# Side-chain substitutions in a minibinder against a bacterial isochorismatase-like protein

The site on this bacterial isochorismatase-like domain-containing protein poses a problem of mixed chemistry. Its largely helical surface places aliphatic side chains beside charged ones, so a binder has to cover nonpolar surface without leaving nearby charges cut off from both water and polar partners. All structures and outcomes here are computed, and none has been tested by experiment.

Target sequence: MFVSNIQNIGSGITHLHPWRISPGERRTTINTRVWDAFLTEQDKAHLAASAPTRRRGFGKKPAVLSVDNYRKALGDKPEPLLESIRTWPASTGLAGWEAADRIAELLTIARAAAIPVIHLTGLAEEESGIPAWAAKLGGRHGLNGQSPEQLDRHRRRFDFIDQAAPLPGEVVLKKTAPSGFFGTPLLSHLIAEGIDTLIVCGESVSGCIRATVTDGCAYRLHMIVVEECVYDRHEACRAINLFDIDQKYGDVLPLSEVIDWITGYSNDTLRSQADTAPQHAQSPS

Starting binder sequence: MTEQEKRQSASFGRFLGELTPEKKERLLDLFFAAAGMTEEDVAGAPSRDDAANYAYMHLYQAAMRQ

Predicted starting complex, target first:
Amino acid sequence: MFVSNIQNIGSGITHLHPWRISPGERRTTINTRVWDAFLTEQDKAHLAASAPTRRRGFGKKPAVLSVDNYRKALGDKPEPLLESIRTWPASTGLAGWEAADRIAELLTIARAAAIPVIHLTGLAEEESGIPAWAAKLGGRHGLNGQSPEQLDRHRRRFDFIDQAAPLPGEVVLKKTAPSGFFGTPLLSHLIAEGIDTLIVCGESVSGCIRATVTDGCAYRLHMIVVEECVYDRHEACRAINLFDIDQKYGDVLPLSEVIDWITGYSNDTLRSQADTAPQHAQSPS
Amino acid sequence: MTEQEKRQSASFGRFLGELTPEKKERLLDLFFAAAGMTEEDVAGAPSRDDAANYAYMHLYQAAMRQ
Repeated sequence: MFVSNIQNIGSGITHLHPWRISPGERRTTINTRVWDAFLTEQDKAHLAASAPTRRRGFGKKPAVLSVDNYRKALGDKPEPLLESIRTWPASTGLAGWEAADRIAELLTIARAAAIPVIHLTGLAEEESGIPAWAAKLGGRHGLNGQSPEQLDRHRRRFDFIDQAAPLPGEVVLKKTAPSGFFGTPLLSHLIAEGIDTLIVCGESVSGCIRATVTDGCAYRLHMIVVEECVYDRHEACRAINLFDIDQKYGDVLPLSEVIDWITGYSNDTLRSQADTAPQHAQSPS
Repeated sequence: MTEQEKRQSASFGRFLGELTPEKKERLLDLFFAAAGMTEEDVAGAPSRDDAANYAYMHLYQAAMRQ
């Protein structure tokens, strides 16, 4: 077992970071990772005896993919999970709101770097006539015992939270399945724009994130999952699906590493376009 | 500021504290450029952290206003 980052062990050995910028091979799974508590001793021994997983890393042209950051998953205000589900049964509670704050940071930084943001939400059955994919939930679609408040919440369930609201000109796609690629023009849009990297945030890790990352891997896209920017309803679901993603389909990276890459990307892009119209977020008047 | 804007300003401040000085400075350069802040504007702020928070919140609030 190799331990080059000793903060996770707490042995008093000084910090050692021999590789800090886009190493391509940095294994964050060697340190304390969210999934470690869910692995058996045999699982850990198997990982230690195996070659470290390789990071595929970022490609050349990124977009941020904001998955299902909507009222159904977060409600209207931060509340502890067991309170929030009384009004929003699919709520992720405070863990979702913690992630939402980090998502706002990711989106603001991506926009400052002129990286496109693509938004996914649900296509409501009452809008399209297409049956909901969640038939396993047994038709619990807000119709029983409806009050005006329940009807209002049902109408807003796929509205974006404020922290992840689209800007004018950002792509918004509505989906009828867990994967953002299934039945949407997402792939054709990426091809047309030459986008080869998706920086993924949103929910749920075990559902729409997992399905979308799996499809993106199949299309040979560089799939980057921003660890602090993805959330779920059960911690075990979040942890184990992040483990599986990181082992097989994409790179699970901390926000700080993603931001470091974005700033480097922005610097390279600005140098190659130095004489084009400079971006002004607000023109001085 | 609204309560959500206060929450976001505090969250951004904590995130900056997680970065190395070199990564922080690259991020701030990005924000100053994107917010249209000149070196004179940044130097005129009470501190560089105040200028950084202003630039971030300006960009964040633009998204909130749509």

In the 66-residue starting binder, helix 1 runs past target Asp101, Arg102 and Glu105. Helix 2 lies against target Ile109, Ala112, Ile259 and Asp260, and helix 4 reaches from target Ala104 and Thr108 to the loop bearing Asp162 and Leu167. Each variant is made from, and compared with, the best binder so far, called the working design.

(1) Phe15→Tyr in helix 1 with Ala63→Met in helix 4 is predicted to impair binding. Tyr15 keeps target Ser256 and Ile259 but loses Glu105 and Leu255, and the salt bridge from binder Glu18 to target Arg102 disappears. Met63 adds packing against target Ala104, Leu107 and Arg111, apparently too little to offset the disturbance along helix 1. The starting binder is retained.

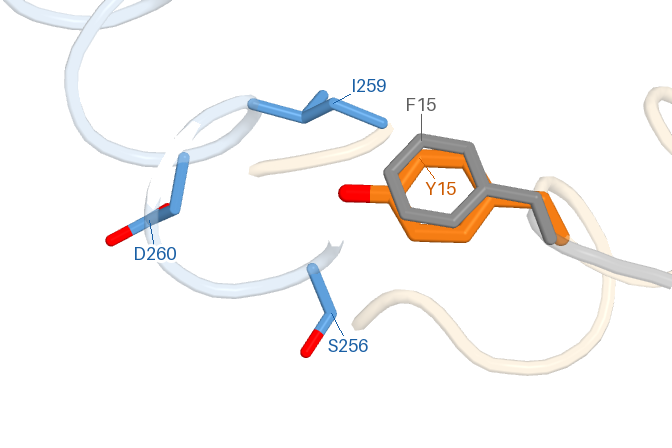
Phe15→Tyr near target Ser256, Ile259 and Asp260, with the old binder laid onto the new pose (old side chain gray, new orange, target residues blue). Each close-up shows one of several predicted models, with close polar atoms joined by dashes; the text counts only contacts that most of the models share.

(2) Ala34→Leu in helix 2 with Met64→Asn in helix 4 is expected to reduce affinity. Leu34 reaches only target Ala112, as alanine does, while Asn64 gives up methionine's packing on target Asp162 and merely grazes Leu167. The binder shifts, and its Gln8 loses a hydrogen bond to the backbone of target Asp101. Either substitution could be responsible, and neither is kept.

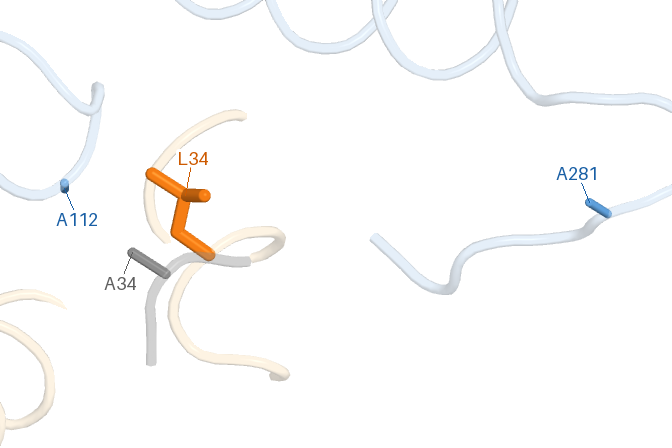
Ala34→Leu with target Ala112 and Ala281.

(3) Phe15→Leu with Ala33→Arg in helix 2 is predicted to improve binding greatly. Leu15 still rests on target Glu105 and Ile259, though it touches less of the site than phenylalanine. Arg33 reaches target Leu270 from a position that had no stable contact. A better aliphatic fit, a longer reach or both may account for the gain. The pair enters the working design.

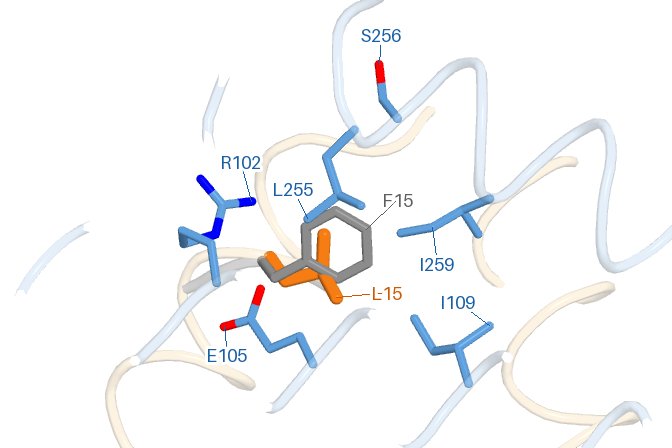
Phe15→Leu among target Glu105, Ile109, Leu255 and Ile259.

(4) Leu15→Gln with Arg33→Met is expected to reduce affinity sharply. The binder can no longer be placed reliably, so there are no new contacts to interpret. A polar amide plausibly suits target Ile259 less well than leucine does, although replacing the arginine beside target Leu270 may also matter. Leu15 and Arg33 stay.

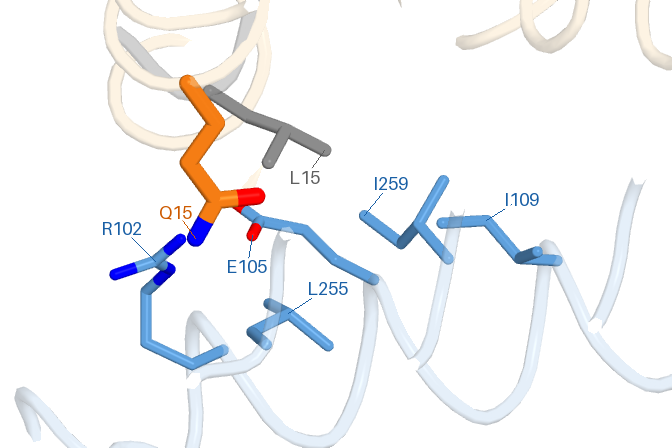
Leu15→Gln, laid onto the earlier design's pose, near target Glu105, Leu255 and Ile259.

(5) Arg26→Lys and Leu27→Ile, neighbours in helix 2, are predicted to impair binding. Ile27 preserves leucine's contacts with target Ile109, Ile259 and Thr263. Lys26 still leans on Thr263 but loses the hydrogen bond to it and the salt bridge to target Asp260. Positive charge alone may not replace the reach and bonding geometry of arginine, and the pair is dropped.

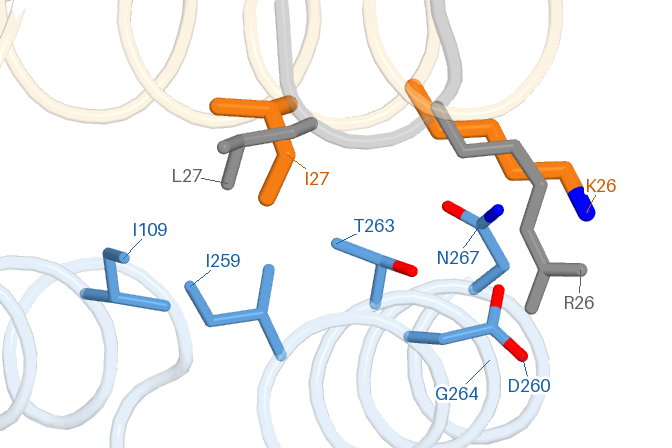
Leu27→Ile and Arg26→Lys with target Ile109, Ile259, Asp260 and Thr263.

(6) Arg7→Met in helix 1 with Arg26→Met is expected to reduce affinity substantially. The arginines form salt bridges with target Asp101 and Asp260, respectively. Met7 scarcely reaches Asp101, and Met26 retains only packing on target Thr263. Removing charged partners from both carboxylates is the likely cost, though the share of each is unresolved. Both arginines remain.

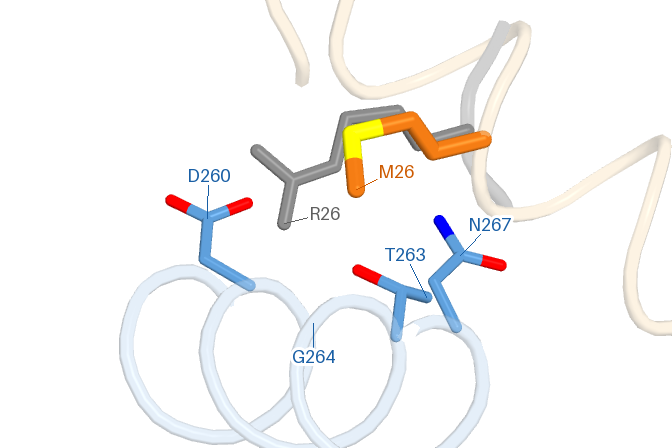
Arg26→Met near target Asp260, Thr263 and Asn267.

(7) Lys23→Leu and Leu30→Tyr, both in helix 2, are predicted to impair binding severely. No dependable bound arrangement emerges. In the working design, which is unchanged, Lys23 lies against target Asp260 and Leu30 against target Ala112 and Ala113. The variant may suffer from losing a positive charge near the aspartate, from crowding the alanines with a ring, or from both.

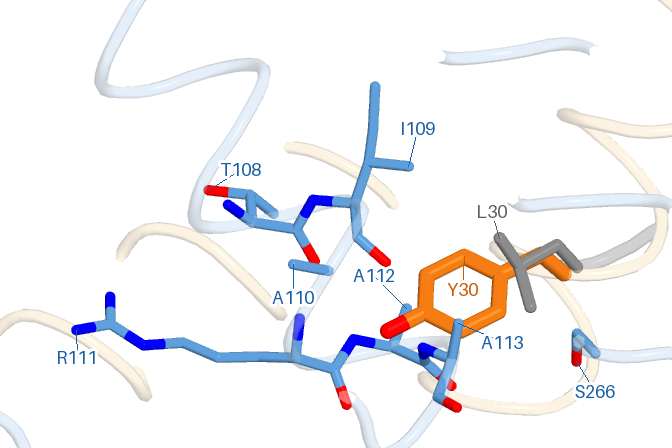
Leu30→Tyr, laid onto the earlier design's pose, near target Ile109, Ala112 and Ala113.

(8) Phe31→Leu in helix 2 with Tyr56→Phe in helix 4 is expected to enhance affinity greatly. Leu31 leaves target Thr108 and only brushes Ile109 and Ala112, while Phe56 keeps the ring's packing on target Glu105 and Thr108. The binder repositions, and its Gln8 gains packing on target Asp101 and a hydrogen bond to Glu105. Trimming bulk may let helix 1 settle more favorably. Both substitutions are carried forward.

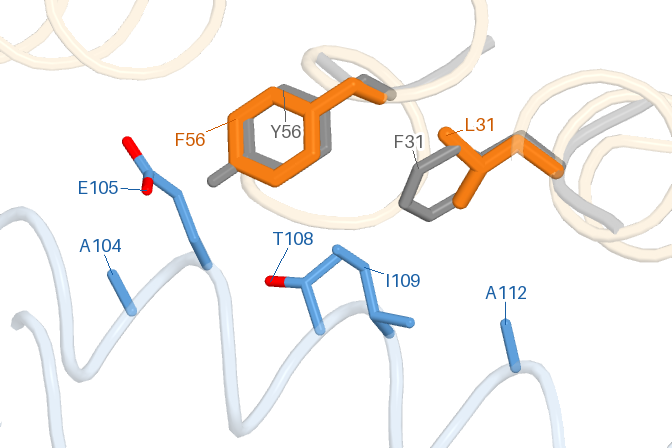
Tyr56→Phe and Phe31→Leu with target Glu105, Thr108, Ile109 and Ala112.

(9) Leu30→Ile with Gln66→Val at the C terminus is predicted to impair binding markedly. Ile30 keeps target Ala112 but trades Ala113 for Thr263 and Ser266, Val66 sits more fully on target Pro168, and the binder moves. These contacts do not readily explain so large a loss, although β-branched isoleucine may fit the helix less well. Neither substitution is adopted.

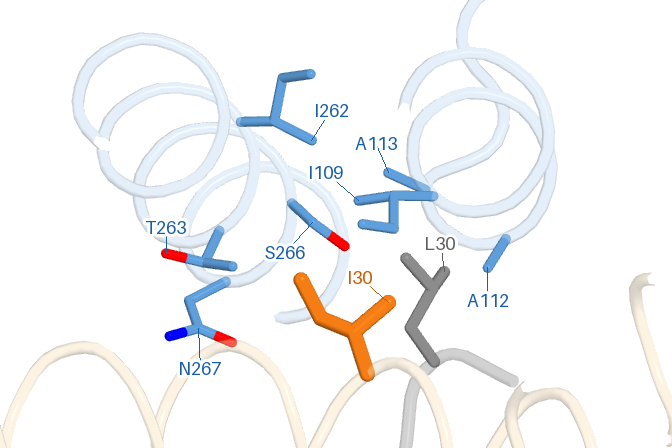
Leu30→Ile among target Ala112, Ala113, Thr263 and Ser266.

(10) Leu15→Asn with Tyr60→Ser in helix 4 is expected to reduce affinity steeply. Asn15 hydrogen-bonds to target Glu105 but gives up leucine's packing on Glu105, Leu255 and Ile259. Ser60 loses target Ala104 and hardly reaches Thr108. As the binder shifts, its Gln8 also loses its hydrogen bonds to the target. The new polar contact seems a poor exchange for nonpolar coverage, and the working design stands.

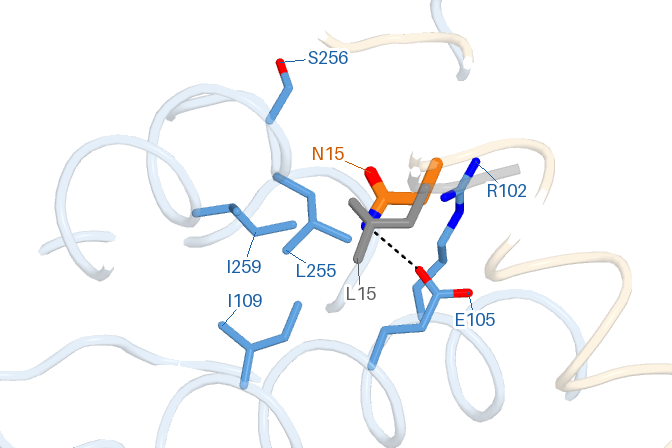
Leu15→Asn near target Glu105, Leu255 and Ile259.

(11) Phe12→Glu and Glu18→Tyr, both in helix 1, are predicted to impair binding severely, and the position of the binder becomes uncertain. Tyrosine cannot reproduce the salt bridge from Glu18 to target Arg102, although it removes a like charge near target Glu228. Phe12 bonds to target Glu105 through its backbone, so a glutamate here might repel that carboxylate. The variant is set aside.

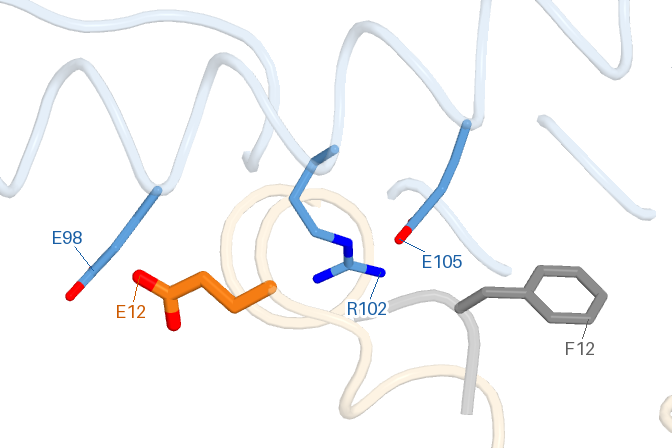
Phe12→Glu, laid onto the earlier design's pose, near target Glu98, Arg102 and Glu105.

(12) Leu19→Val, in the loop after helix 1, with Ala34→Arg is expected to leave affinity about the same. Val19 touches target Ile259 as well as Ser256, and Arg34 adds a hydrogen bond to the backbone of target Ala112. In the shifted complex, target Asp260 loses its salt bridge with binder Arg26 but bonds to the backbone of binder Thr20. Gains and losses appear to cancel, and the pair is not kept.

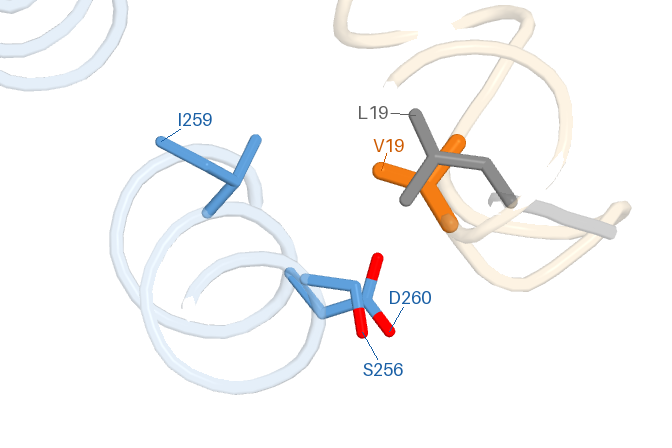
Leu19→Val with target Ser256, Ile259 and Asp260.

(13) Phe12→Tyr with Leu30→Glu is predicted to impair binding greatly. The complex is too uncertain to assign contacts. Glutamate would put a charge where leucine covers the methyl groups of target Ala112 and Ala113, a likely desolvation penalty, but an effect of the hydroxyl on Tyr12 cannot be excluded. Phe12 and Leu30 are retained.

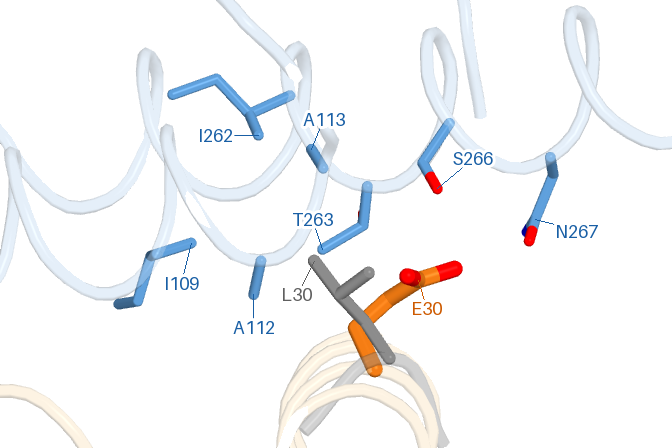
Leu30→Glu, laid onto the earlier design's pose, near target Ala112, Ala113 and Thr263.

(14) Ser11→Asn in helix 1 with Arg26→Tyr is expected to reduce affinity sharply, again without a trustworthy placement. In the working design, Ser11 hydrogen-bonds to target Glu105 and Arg26 pairs with target Asp260. Tyrosine lacks the charge for that pairing, and the longer asparagine may misalign the hydrogen bond. Both substitutions are discarded.

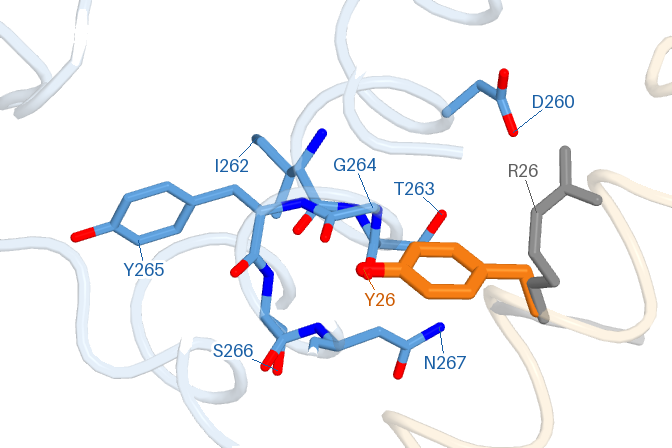
Arg26→Tyr, laid onto the earlier design's pose, near target Asp260, Thr263 and Asn267.

(15) Leu28→Phe in helix 2 with Tyr54→Ala in helix 4 is predicted to improve binding. Neither position has a persistent target contact before or after, and the only addition is packing between binder Leu15 and target Ser256. Direct contacts therefore explain little, and an adjustment within the binder's own helices is one possibility. The working design takes both substitutions.

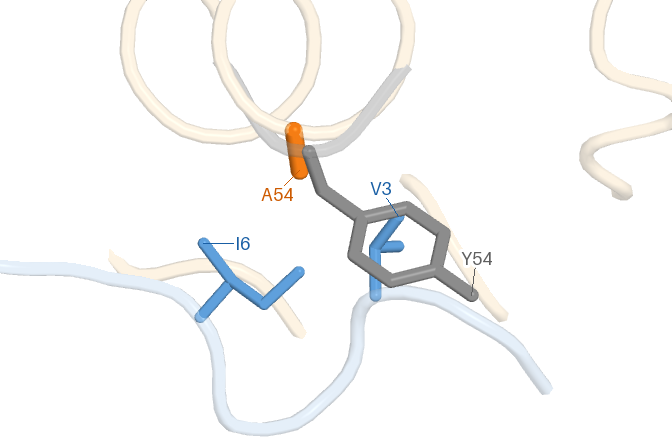
Tyr54→Ala with target Val3 and Ile6, the old binder laid onto the new pose.

(16) Lys23→Gln with Phe56→Tyr leaves predicted binding essentially unchanged. Gln23 lies against target Asp260 as lysine does. The restored hydroxyl of Tyr56 bonds to the backbone of target Ala104 and Glu105, but binder Gln8 loses its packing on target Asp101 and its bond to Glu105, and binder Leu15 leaves target Ser256. This apparent trade hints that Leu31 matters more than Phe56 in variant 8, without isolating either. Lys23 and Phe56 stay.

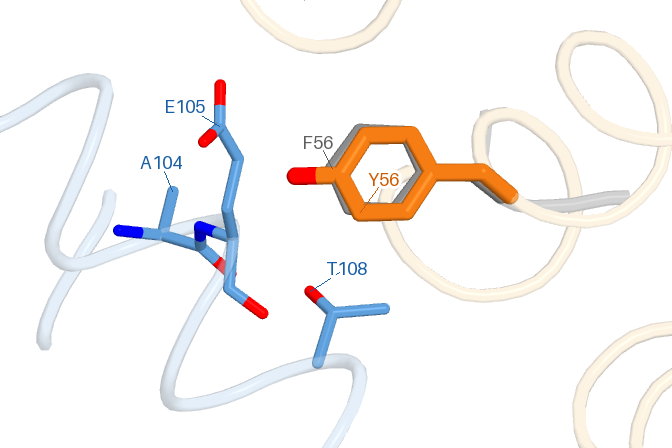
Phe56→Tyr with target Ala104, Glu105 and Thr108.

(17) Leu15→Lys with Leu30→Ile is expected to reduce affinity greatly. Lys15 forms a salt bridge with target Glu105 but abandons the packing on Leu255, Ser256 and Ile259, and binder Glu18 loses its salt bridge to target Arg102. Ile30 keeps target Ala112 and Ala113 and adds Thr263 and Ser266. Lost nonpolar coverage is a plausible cause, although Ile30 also accompanies the large loss in variant 9. The pair is rejected.

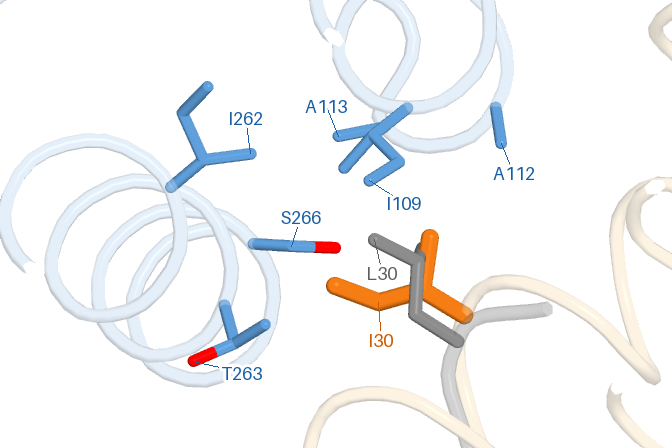
Leu30→Ile among target Ile109, Ala112, Ala113, Thr263 and Ser266.

The best design overall is variant 15, which carries Phe15→Leu, Leu28→Phe, Phe31→Leu, Ala33→Arg, Tyr54→Ala and Tyr56→Phe. Its interface is modelled with confidence, and it is predicted to bind far better than the starting binder.

Final binder sequence: MTEQEKRQSASFGRLLGELTPEKKERLFDLLFRAAGMTEEDVAGAPSRDDAANAAFMHLYQAAMRQ

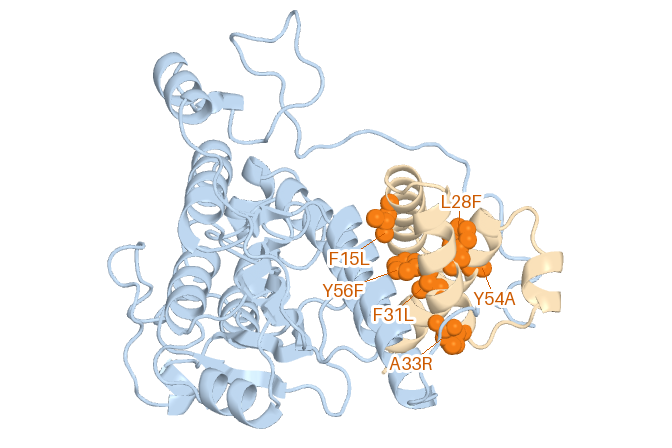
The whole final complex, with the target pale blue, the binder pale orange and side chains that differ from the start as orange spheres.

The predictions favor an aliphatic centre bordered by partners for the target's charges. Binder Leu15 covers target Leu255 and Ile259, binder Leu27 spans target Ile109, Ile259 and Thr263, and binder Leu30 rests on target Ala112 and Ala113. Around them, binder Arg7, Glu18 and Arg26 pair with target Asp101, Arg102 and Asp260, respectively, while target Glu105 accepts hydrogen bonds from binder Gln8, Ser11 and the Phe12 backbone. Aromatic rings at binder positions 56 and 60 cover target Ala104, Glu105 and Thr108, and binder Arg33 extends to target Leu270. The favored binder also has the smaller leucine at 31, along with Phe28 and Ala54 outside the direct interface.

The predictions disfavor variants with polar or charged residues at binder position 15, even when these bond to target Glu105, and variants that replace binder Leu30 or Arg26. Because every substitution comes with a partner, these preferences are inferences, firmest where a position is varied repeatedly. Added contacts alone are a poor guide here, and the models prefer side chains that fit the nonpolar surface while leaving the surrounding polar network intact.